Substitutions in an antibody Fv against a DUF2147 protein

The target is a DUF2147 domain-containing protein from Bacteroidota.

Target sequence: MKYILLIALTFLFATQTRSHAKTLHTGSHVFTIQWISFNKASPGSVSIKSLGEDEYSIEGGQTDPATKEYVTIKGTFLDKGYTLKFNGRILSKINTINGGRPCERTGLSIFKATGTRKYWRLQQMLNCDGETTDYIDIFF

Starting Fv, numbered sequentially along each chain: VH: QVQLVQSGAELKKPGASVKLSCKASGYTFEDDRISWVKQATGQGLEWIGEIDLVEDKTYYNEKFKGRATLTADKSTSTAYMELRSLRSEDSAVYFCARWNPDDGIEIWGTGTTVTVSS VL: DIQMTQSPSSLSASVGDRVTITCKASDHIRGQLAWYQQKPGQAPRLLISGASNLQTGVPSRFSGSGTGKDYTLTISSLQPEDFATYYCQQLFSNRRTFGGGTKVEIK

The two are predicted to dock like this:
Amino acid sequence: MKYILLIALTFLFATQTRSHAKTLHTGSHVFTIQWISFNKASPGSVSIKSLGEDEYSIEGGQTDPATKEYVTIKGTFLDKGYTLKFNGRILSKINTINGGRPCERTGLSIFKATGTRKYWRLQQMLNCDGETTDYIDIFF
Amino acid sequence: QVQLVQSGAELKKPGASVKLSCKASGYTFEDDRISWVKQATGQGLEWIGEIDLVEDKTYYNEKFKGRATLTADKSTSTAYMELRSLRSEDSAVYFCARWNPDDGIEIWGTGTTVTVSS
Amino acid sequence: DIQMTQSPSSLSASVGDRVTITCKASDHIRGQLAWYQQKPGQAPRLLISGASNLQTGVPSRFSGSGTGKDYTLTISSLQPEDFATYYCQQLFSNRRTFGGGTKVEIK
């Protein structure tokens, strides 16, 4: 009950500033981390399903078939239009980053769309190594 | 039309400080990074540092760490670079640039000339 | 910091020549490399992002390639407006180091 009221109020204010709130749809979306995308590996994908109101589930990833490097996401998010308030797990493993060890982001995260860009970008960008910046994107 | 408008030329004496401004327009300032780049006359590009407006973090070239300070005012969409303890080798054109991971540094400011002379 | 060694530092060429400029990184940068053109008195202009992605409005005679530590910029047929200084920059680390530059001059 409390979260539904907060979400509705927050969503109302958010929709006045962005048009992309009307482009979110369920189904398959492109999902990438830049380390794989720049090597021209296949883009990844996620499945987004409605859970009612402005809440959605999301699951999927991107894998480089040659190197087995990957990024995965599984959890739920609240669609605030410009902002997706995600709760769940994001895991990435890139061979020359973080010593080649998996980097886990679990809990609350923000994905944000800006300007003319056609994606929401993870805002918790710093990799587990404390030095490298990851661009993890959910495309419209 | 994305623009980075830099403050005017500065004439300084050795030991002084300078604070350069870089005003952004035409995009969402707080969602990107601003890099600062030095170019002395007849020389190459030297990366000074970068301010990340998303995570509120700064990154510096070690050569400038301790003398350079990068800040920003999100309410006015303005980035600043302060350089302290100026020396004659600090005479240069200083560029701000919008860093964008999709495009690299596509948008460069007009540059500010700083002259340090006795 | 990742050092970028750009070669040659200068070259002389004629209109119509094929020009190749190289950058070598001191560590793997995974294609996170940009190429810039700069003419005297001007700010640099982005030519190529992501090692090989030609920017809008940049002529197709410019191309970039490379992986790992070794990257090249190629101008397939040099034109009068291409006489400039070219820089690479690695974008892999948050410390965005530039190469030393390559001045392309009229022979």
């Amino acid at each position: 009950m409390k979260y539904i009221l907060l979400i509705a109020l927050t969503f109302l204010f958010a929709t006045q500033t962005r048009s992309h709130a009307k482009t979110l749809h369920t189904g398959s979306h492109v999902f990438t981390i830049q380390w794989i995308s720049f090597n021209k590996a296949s883009p990844g994908s996620v499945s987004i399903k409605s859970l009612g109101e402005d809440e959605y589930s999301i699951e999927g990833g991107q894998t480089d078939p040659a190197t087995k490097e990957y990024v995965t996401i599984k959890g739920t998010f609240l669609d605030k239009g410009y902002t997706l308030k995600f709760n769940g797990r994001i895991l990435s493993k890139i061979n020359t980053i973080n010593g080649g060890r998996p980097c886990e982001r679990t809990g609350l995260s923000i994905f944000k769309a800006t300007g003319t860009r056609k994606y929401w970008r993870l805002q918790q960008m710093l990799n587990c190594d404390g030095e490298t910046t990851d661009y993890i994107d959910i495309f419209f | 039309q994305v623009q980075l408008v830099q403050s005017g030329a500065e004439l300084k004496k050795p030991g002084a400080s300078v604070k350069l401004s870089c005003k952004a327009s035409g995009y969402t300032f707080e969602d990107d990074r601003i890099s600062w780049v030095k170019q002395a006359t007849g020389q190459g590009l030297e990366w000074i540092g970068e301010i990340d407006l998303v995570e509120d973090k700064t990154y510096y070239n070690e050569k400038f760490k301790g003398r350079a300070t990068l800040t920003a005012d999100k309410s006015t969409s303005t980035a600043y670079m302060e350089l302290r303890s100026l020396r004659s080798e600090d005479s240069a054109v200083y560029f701000c640039a919008r860093w964008n991971p999709d495009d690299g540094i596509e948008i460069w400011g007009t540059g500010t000339t700083v002259t340090v002379s006795s | 910091d990742i050092q970028m060694t750009q070669s040659p530092s200068s070259l002389s060429a004629s209109v119509g020549d094929r020009v190749t400029i190289t950058c070598k990184a001191s560590d793997h940068i995974r294609g996170q490399l940009a190429w810039y053109q700069q003419k005297p008195g001007q700010a640099p202009r982005l030519l190529i992002s992501g090692a090989s992605n030609l920017q809008t409005g940049v002529p197709s005679r410019f191309s970039g390639s490379g992986t790992g530590k070794d990257y090249t910029l190629t101008i397939s047929s040099l034109q009068p407006e291409d006489f400039a200084t070219y820089y690479c920059q690695q974008l892999f680390s948050n410390r965005r180091t530039f190469g030393g530059g390559t001045k392309v001059e009229i022979k």

All structures and effects on binding here are computed by a model, not measured.

1. Q: Predicted gain, loss or no change from VH Y59D, VH N100D and VL S93K? A: A predicted loss. In CDR-L3, VL K93 reaches the target where serine did not, forming a salt bridge with D129, packing on E131 and hydrogen-bonding to T132. VH D100 pairs with target R117, while VH D59 gives up a faint touch on target L126. The pose shifts, however, and VH D32 loses its salt bridge to target R117 and VH R33 its hydrogen bond to target T133. These losses may outweigh the additions. The starting design remains the current lead.

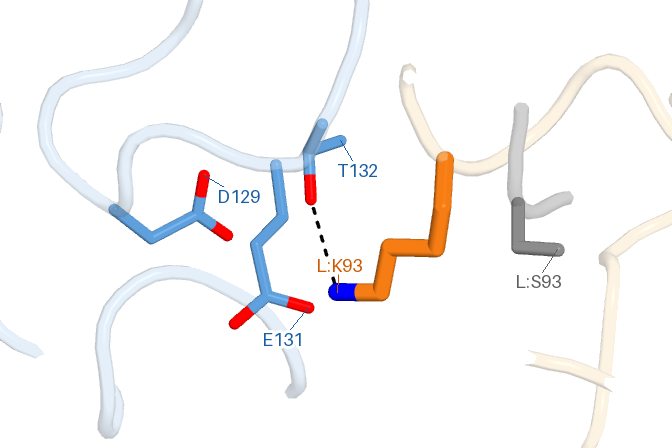
VL S93K beside target D129, E131 and T132, with the old side chain gray, the new one orange and target residues blue. Each close-up shows one of several predicted models, with close polar atoms joined by dashes; the discussion ignores those that don't recur across predictions.

2. Q: In what direction, if any, would VH N100D, VH I105K and VL S93K move predicted binding? A: Upward. VL K93 now packs on target E131, plausibly a good setting for a long, positive side chain. In CDR-H3, VH D100 only grazes target R117, as asparagine did, and position 105 makes no lasting contact before or after. VL R30 adds packing on target T96, although VH D32 again loses its salt bridge. This trial alone cannot divide the credit, and all three substitutions enter the current lead.

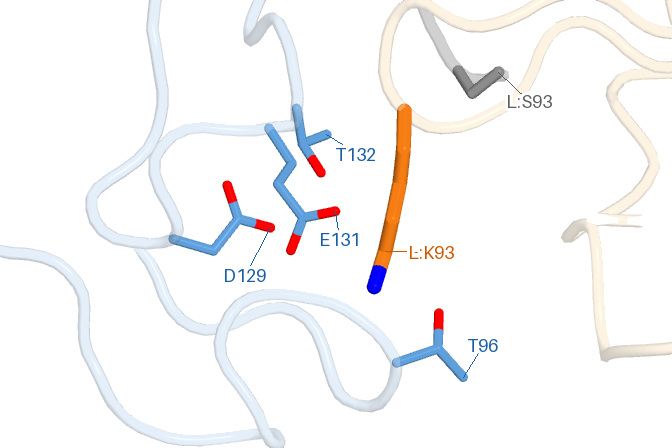
VL S93K with target T96, D129, E131 and T132.

3. Q: What does VL K93S do to predicted affinity? A: It lowers it sharply. Restoring serine removes the side chain that lay against target E131, and the model can no longer place the Fv reliably. Because nothing else changes, this trial shows that the current lead depends on the lysine. Serine probably lacks the reach and charge for this acidic loop. VL K93 stays.

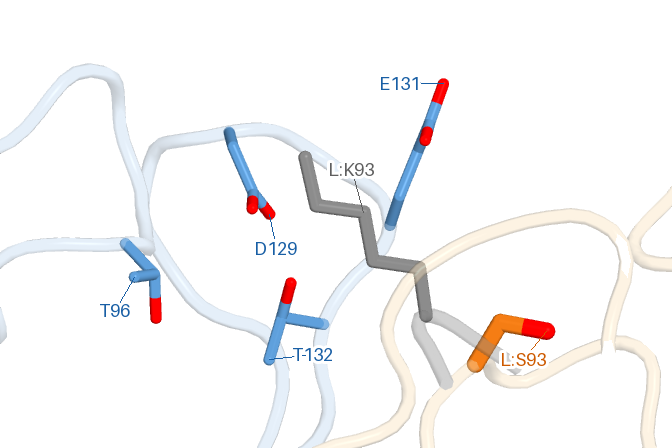
VL K93S with target T96, D129, E131 and T132.

4. Q: Tighter or looser predicted binding after VH E55L, VH D102N and VL R30D? A: Much looser, with no dependable pose. In the current lead, VH E55 hydrogen-bonds to the backbone of target M125 and L126, and VH D102 forms salt bridges with target R117 and R121. VL R30, in CDR-L1, pairs with target E69 and hydrogen-bonds to target T96 and the W35 backbone. The substitutions neutralize two of these charges and reverse the third, so any could be responsible. None is kept.

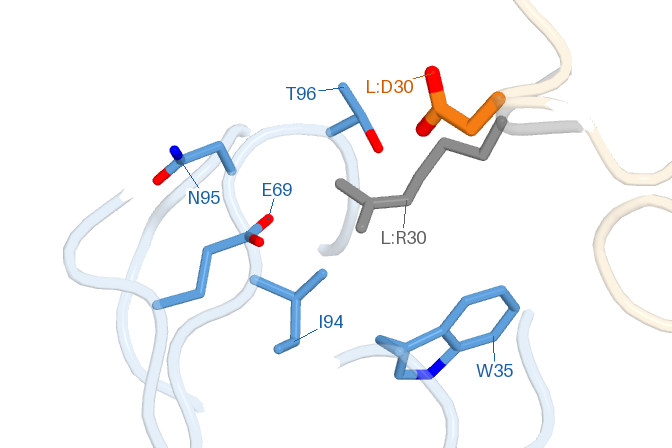
VL R30D, laid onto the earlier design's pose, with target W35, E69, I94, N95 and T96.

5. Q: Does the model predict a gain, a loss or no change from VH D102V, VL R30M and VL Q32F? A: A large loss, and no trustworthy pose. Valine cannot reproduce the salt bridges of VH D102 or its hydrogen bond to target Y119. Methionine retains much of the length of VL R30 but offers target E69 no charge. VL Q32 packed on target W35, and whether phenylalanine could do likewise stays unknown. The current lead stands.

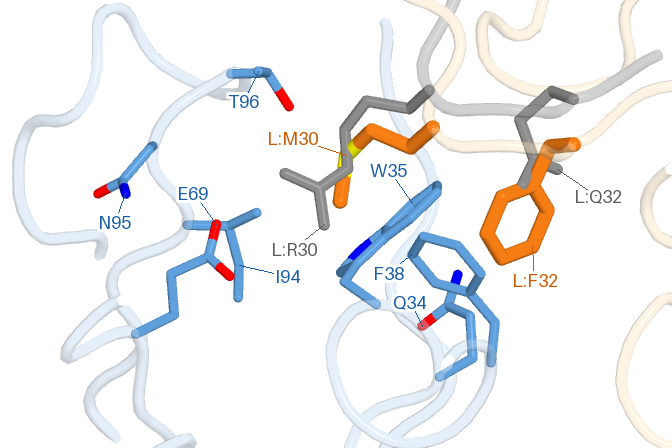
VL R30M and VL Q32F with target Q34, W35, F38, E69, I94, N95 and T96.

6. Q: Which way, if any, would VH P101R, VL R30L and VL N94L move computed binding? A: Steeply downward, leaving the Fv without a convincing placement. VH P101 packed on target Y135, and VL N94 hydrogen-bonded to target T133 and the E131 backbone. The two leucines remove polar groups, including the partner for target E69, while replacing proline may loosen CDR-H3. The effects cannot be separated, and all three are dropped.

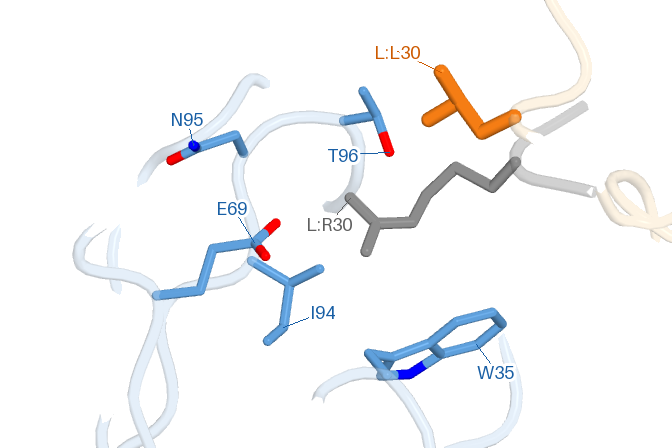
VL R30L, laid onto the earlier design's pose, with target W35, E69, I94, N95 and T96.

7. Q: What do VH D102V, VL K93R and VL N94F do to modelled affinity? A: They lower it, and the Fv adopts a different pose. VL F94 packs on target L126 and uses its backbone to hydrogen-bond to target E131 and T133. VL R93 trades packing on target E131 for a backbone hydrogen bond to T133. VH V102 merely brushes target R121, where aspartate made a salt bridge. The new contacts apparently do not repay the old ones, so the current lead is unchanged.

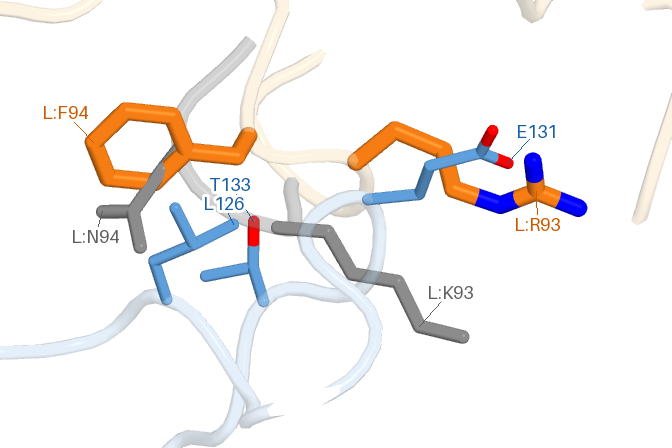
VL N94F and VL K93R with target L126, E131 and T133, the old binder laid onto the new pose.

8. Q: Is binding expected to be tighter or looser after VL R30Y? A: Far looser, with no reliable pose. Tyrosine is large and can donate a hydrogen bond, but it cannot form the salt bridge with target E69. This substitution comes alone, so the loss belongs to position 30. The site seems to need arginine's combination of charge, reach and multiple donors for target T96 and the W35 backbone. VL R30 stays.

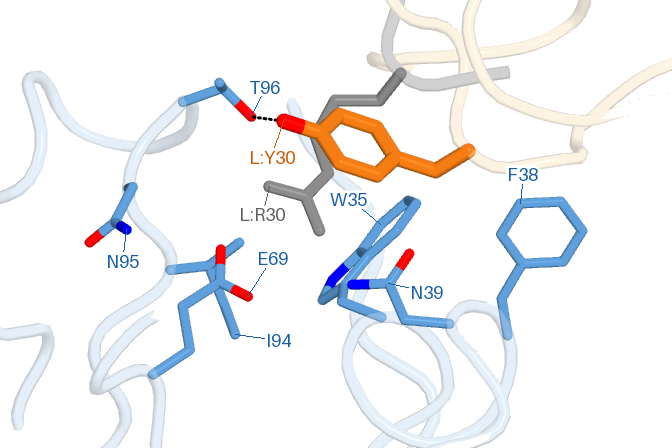
VL R30Y with target W35, F38, N39, E69, I94, N95 and T96.

9. Q: Gain, loss or no change in the prediction from VH E55D, VH D102E and VL K93I? A: A large loss, and the pose becomes uncertain. Both VH substitutions preserve charge but alter reach, one near the backbone of target M125 and L126, the other near target R117 and R121. Isoleucine removes the lysine beside target E131. Given trial 3, that might be enough, so the acidic swaps cannot be judged individually. Nothing carries forward.

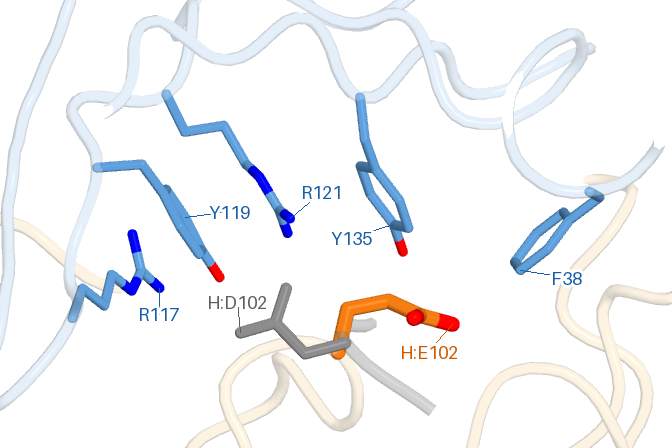
VH D102E with target F38, R117, Y119, R121 and Y135.

10. Q: In what direction, if any, would VH D52E move predicted binding? A: Upward. Aspartate at this CDR-H2 position had no stable contact, whereas glutamate packs on target M125. The charge is unchanged, so the extra methylene probably supplies the needed reach. In CDR-H1, VH E30 also gains packing on target T114 and VH D31 a salt bridge with target R117, though VL R30 stops packing on target T96. VH E52 joins the current lead.

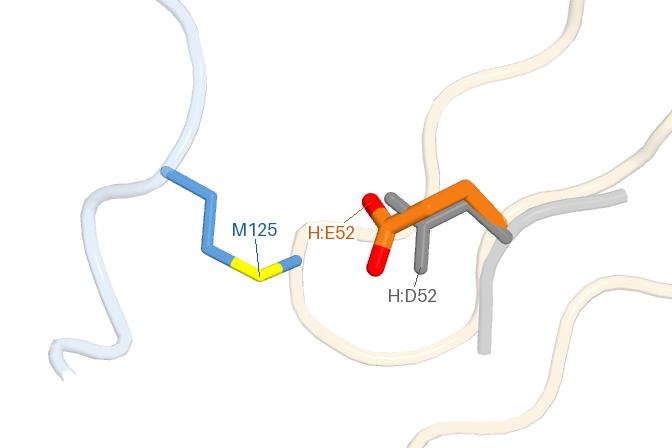
VH D52E with target M125.

11. Q: What do VH E30D, VL R30A and VL K93L do to predicted affinity? A: They lower it greatly, and no credible pose emerges. VH E30 rested on target T114, which the shorter aspartate may not reach. VL R30 and VL K93 form salt bridges with target E69 and E131, respectively, in the current lead. Alanine and leucine can form neither, which is the likelier explanation. All three are set aside.

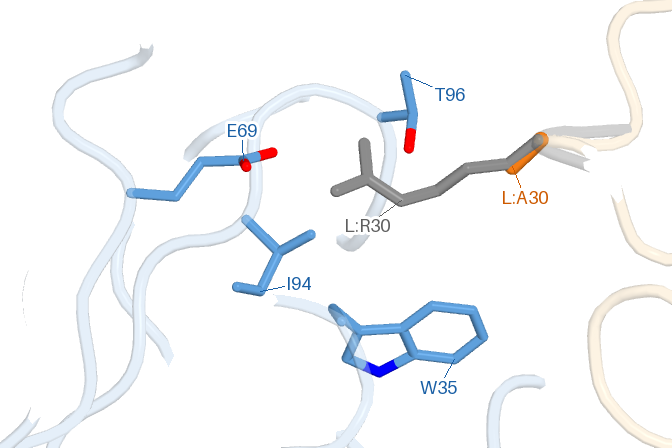
VL R30A, laid onto the earlier design's pose, with target W35, E69, I94 and T96.

12. Q: Tighter or looser modelled binding after VH D100S, VH P101F and VL R30T? A: Much looser, with the placement unresolved. Serine removes the salt bridge that VH D100 makes with target R117 in the current lead, and phenylalanine replaces the compact proline against target Y135. Threonine is short and uncharged, a poor stand-in for arginine at target E69. That change may suffice, leaving the CDR-H3 substitutions hard to assess. The current lead holds.

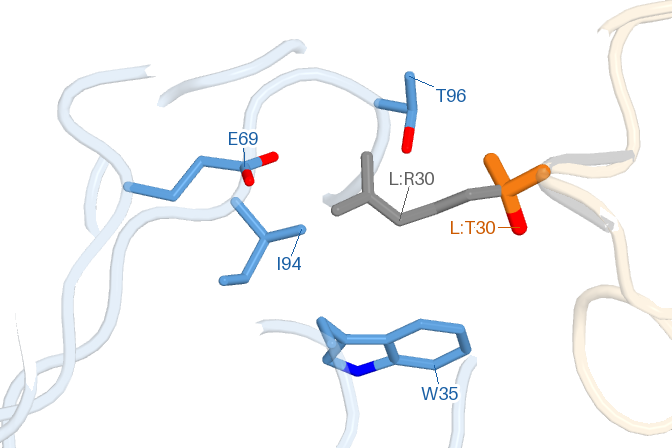
VL R30T, laid onto the earlier design's pose, with target W35, E69, I94 and T96.

13. Q: Predicted gain, loss or no change from VH R33L, VH Y59D and VH G104Q? A: A predicted gain. VH Q104 packs on target F38, where glycine had no side chain to offer. VH L33 exchanges a hydrogen bond to target T133 for a glancing touch on Y135, and VH D59 loses tyrosine's faint contact with target L126. Elsewhere, VH D31 engages target Q123 and VL F92 reaches target T96, while VH V54 and E55 lose contacts around target M125. The new packing may help, but no substitution is isolated. All three enter the current lead.

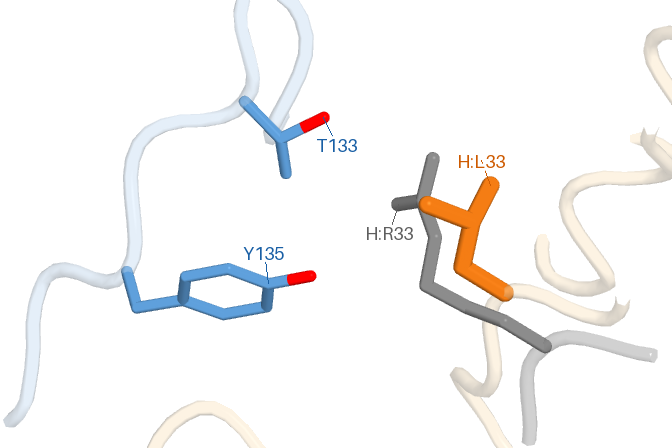
VH R33L with target T133 and Y135.

14. Q: Which way, if any, would VH E52D, VH D102E and VL K93Q move predicted binding? A: Steeply downward. VH D52 no longer reaches target M125, and VH E102 loses the hold on target Y119 and R121 despite keeping its charge. VL Q93 still meets target E131, but with a hydrogen bond in place of a salt bridge. The pose shifts, and VH D31 lets go of target R117 and Q123. Side-chain length and charge both appear to matter, and none of these substitutions is kept.

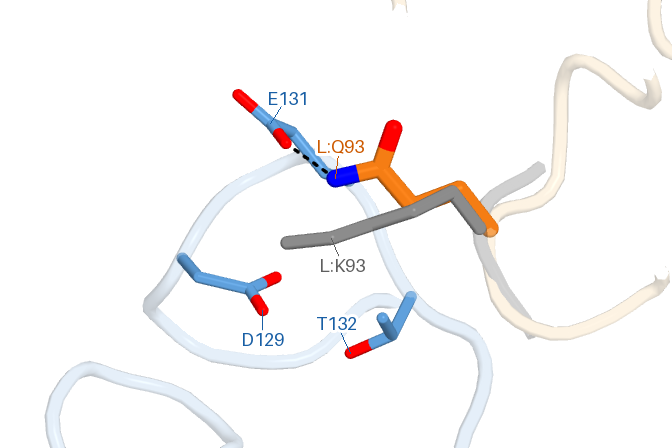
VL K93Q with target D129, E131 and T132.

The best design overall comes from trial 13. It carries VH R33L, D52E, Y59D, N100D, G104Q and I105K, plus VL S93K. Its predicted binding is far better than that of the starting design, and its interface is modelled with confidence.

Final Fv: VH: QVQLVQSGAELKKPGASVKLSCKASGYTFEDDLISWVKQATGQGLEWIGEIELVEDKTDYNEKFKGRATLTADKSTSTAYMELRSLRSEDSAVYFCARWDPDDQKEIWGTGTTVTVSS VL: DIQMTQSPSSLSASVGDRVTITCKASDHIRGQLAWYQQKPGQAPRLLISGASNLQTGVPSRFSGSGTGKDYTLTISSLQPEDFATYYCQQLFKNRRTFGGGTKVEIK

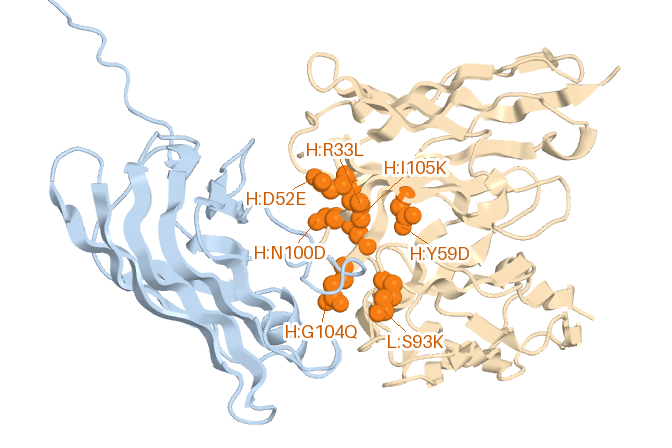
The final complex, with the target pale blue, the binder pale orange and side chains that differ from the start as orange spheres.

For this target, the predictions favor two positive side chains on VL: R30 facing target E69, N39 and the W35 backbone, and K93 facing target E131. On VH they favor acids of suitable length. Single substitution supports E52 against target M125. The case for D102 at target Y119 and R121 rests on combined substitutions, and that for D31 at target R117 and Q123 on contacts alone.

Around these, the modelled interface relies on packing: VH W99 and P101 on target Y135, VH Q104 and VL Q32 on target F38, and VL F92 on target W35, T96 and I97. VL N94 adds hydrogen bonds to target E131 and T133. The predictions argue against removing the charge at VL 30 or 93, shortening VH E52, or assuming that a side chain of the same charge will fit the same site.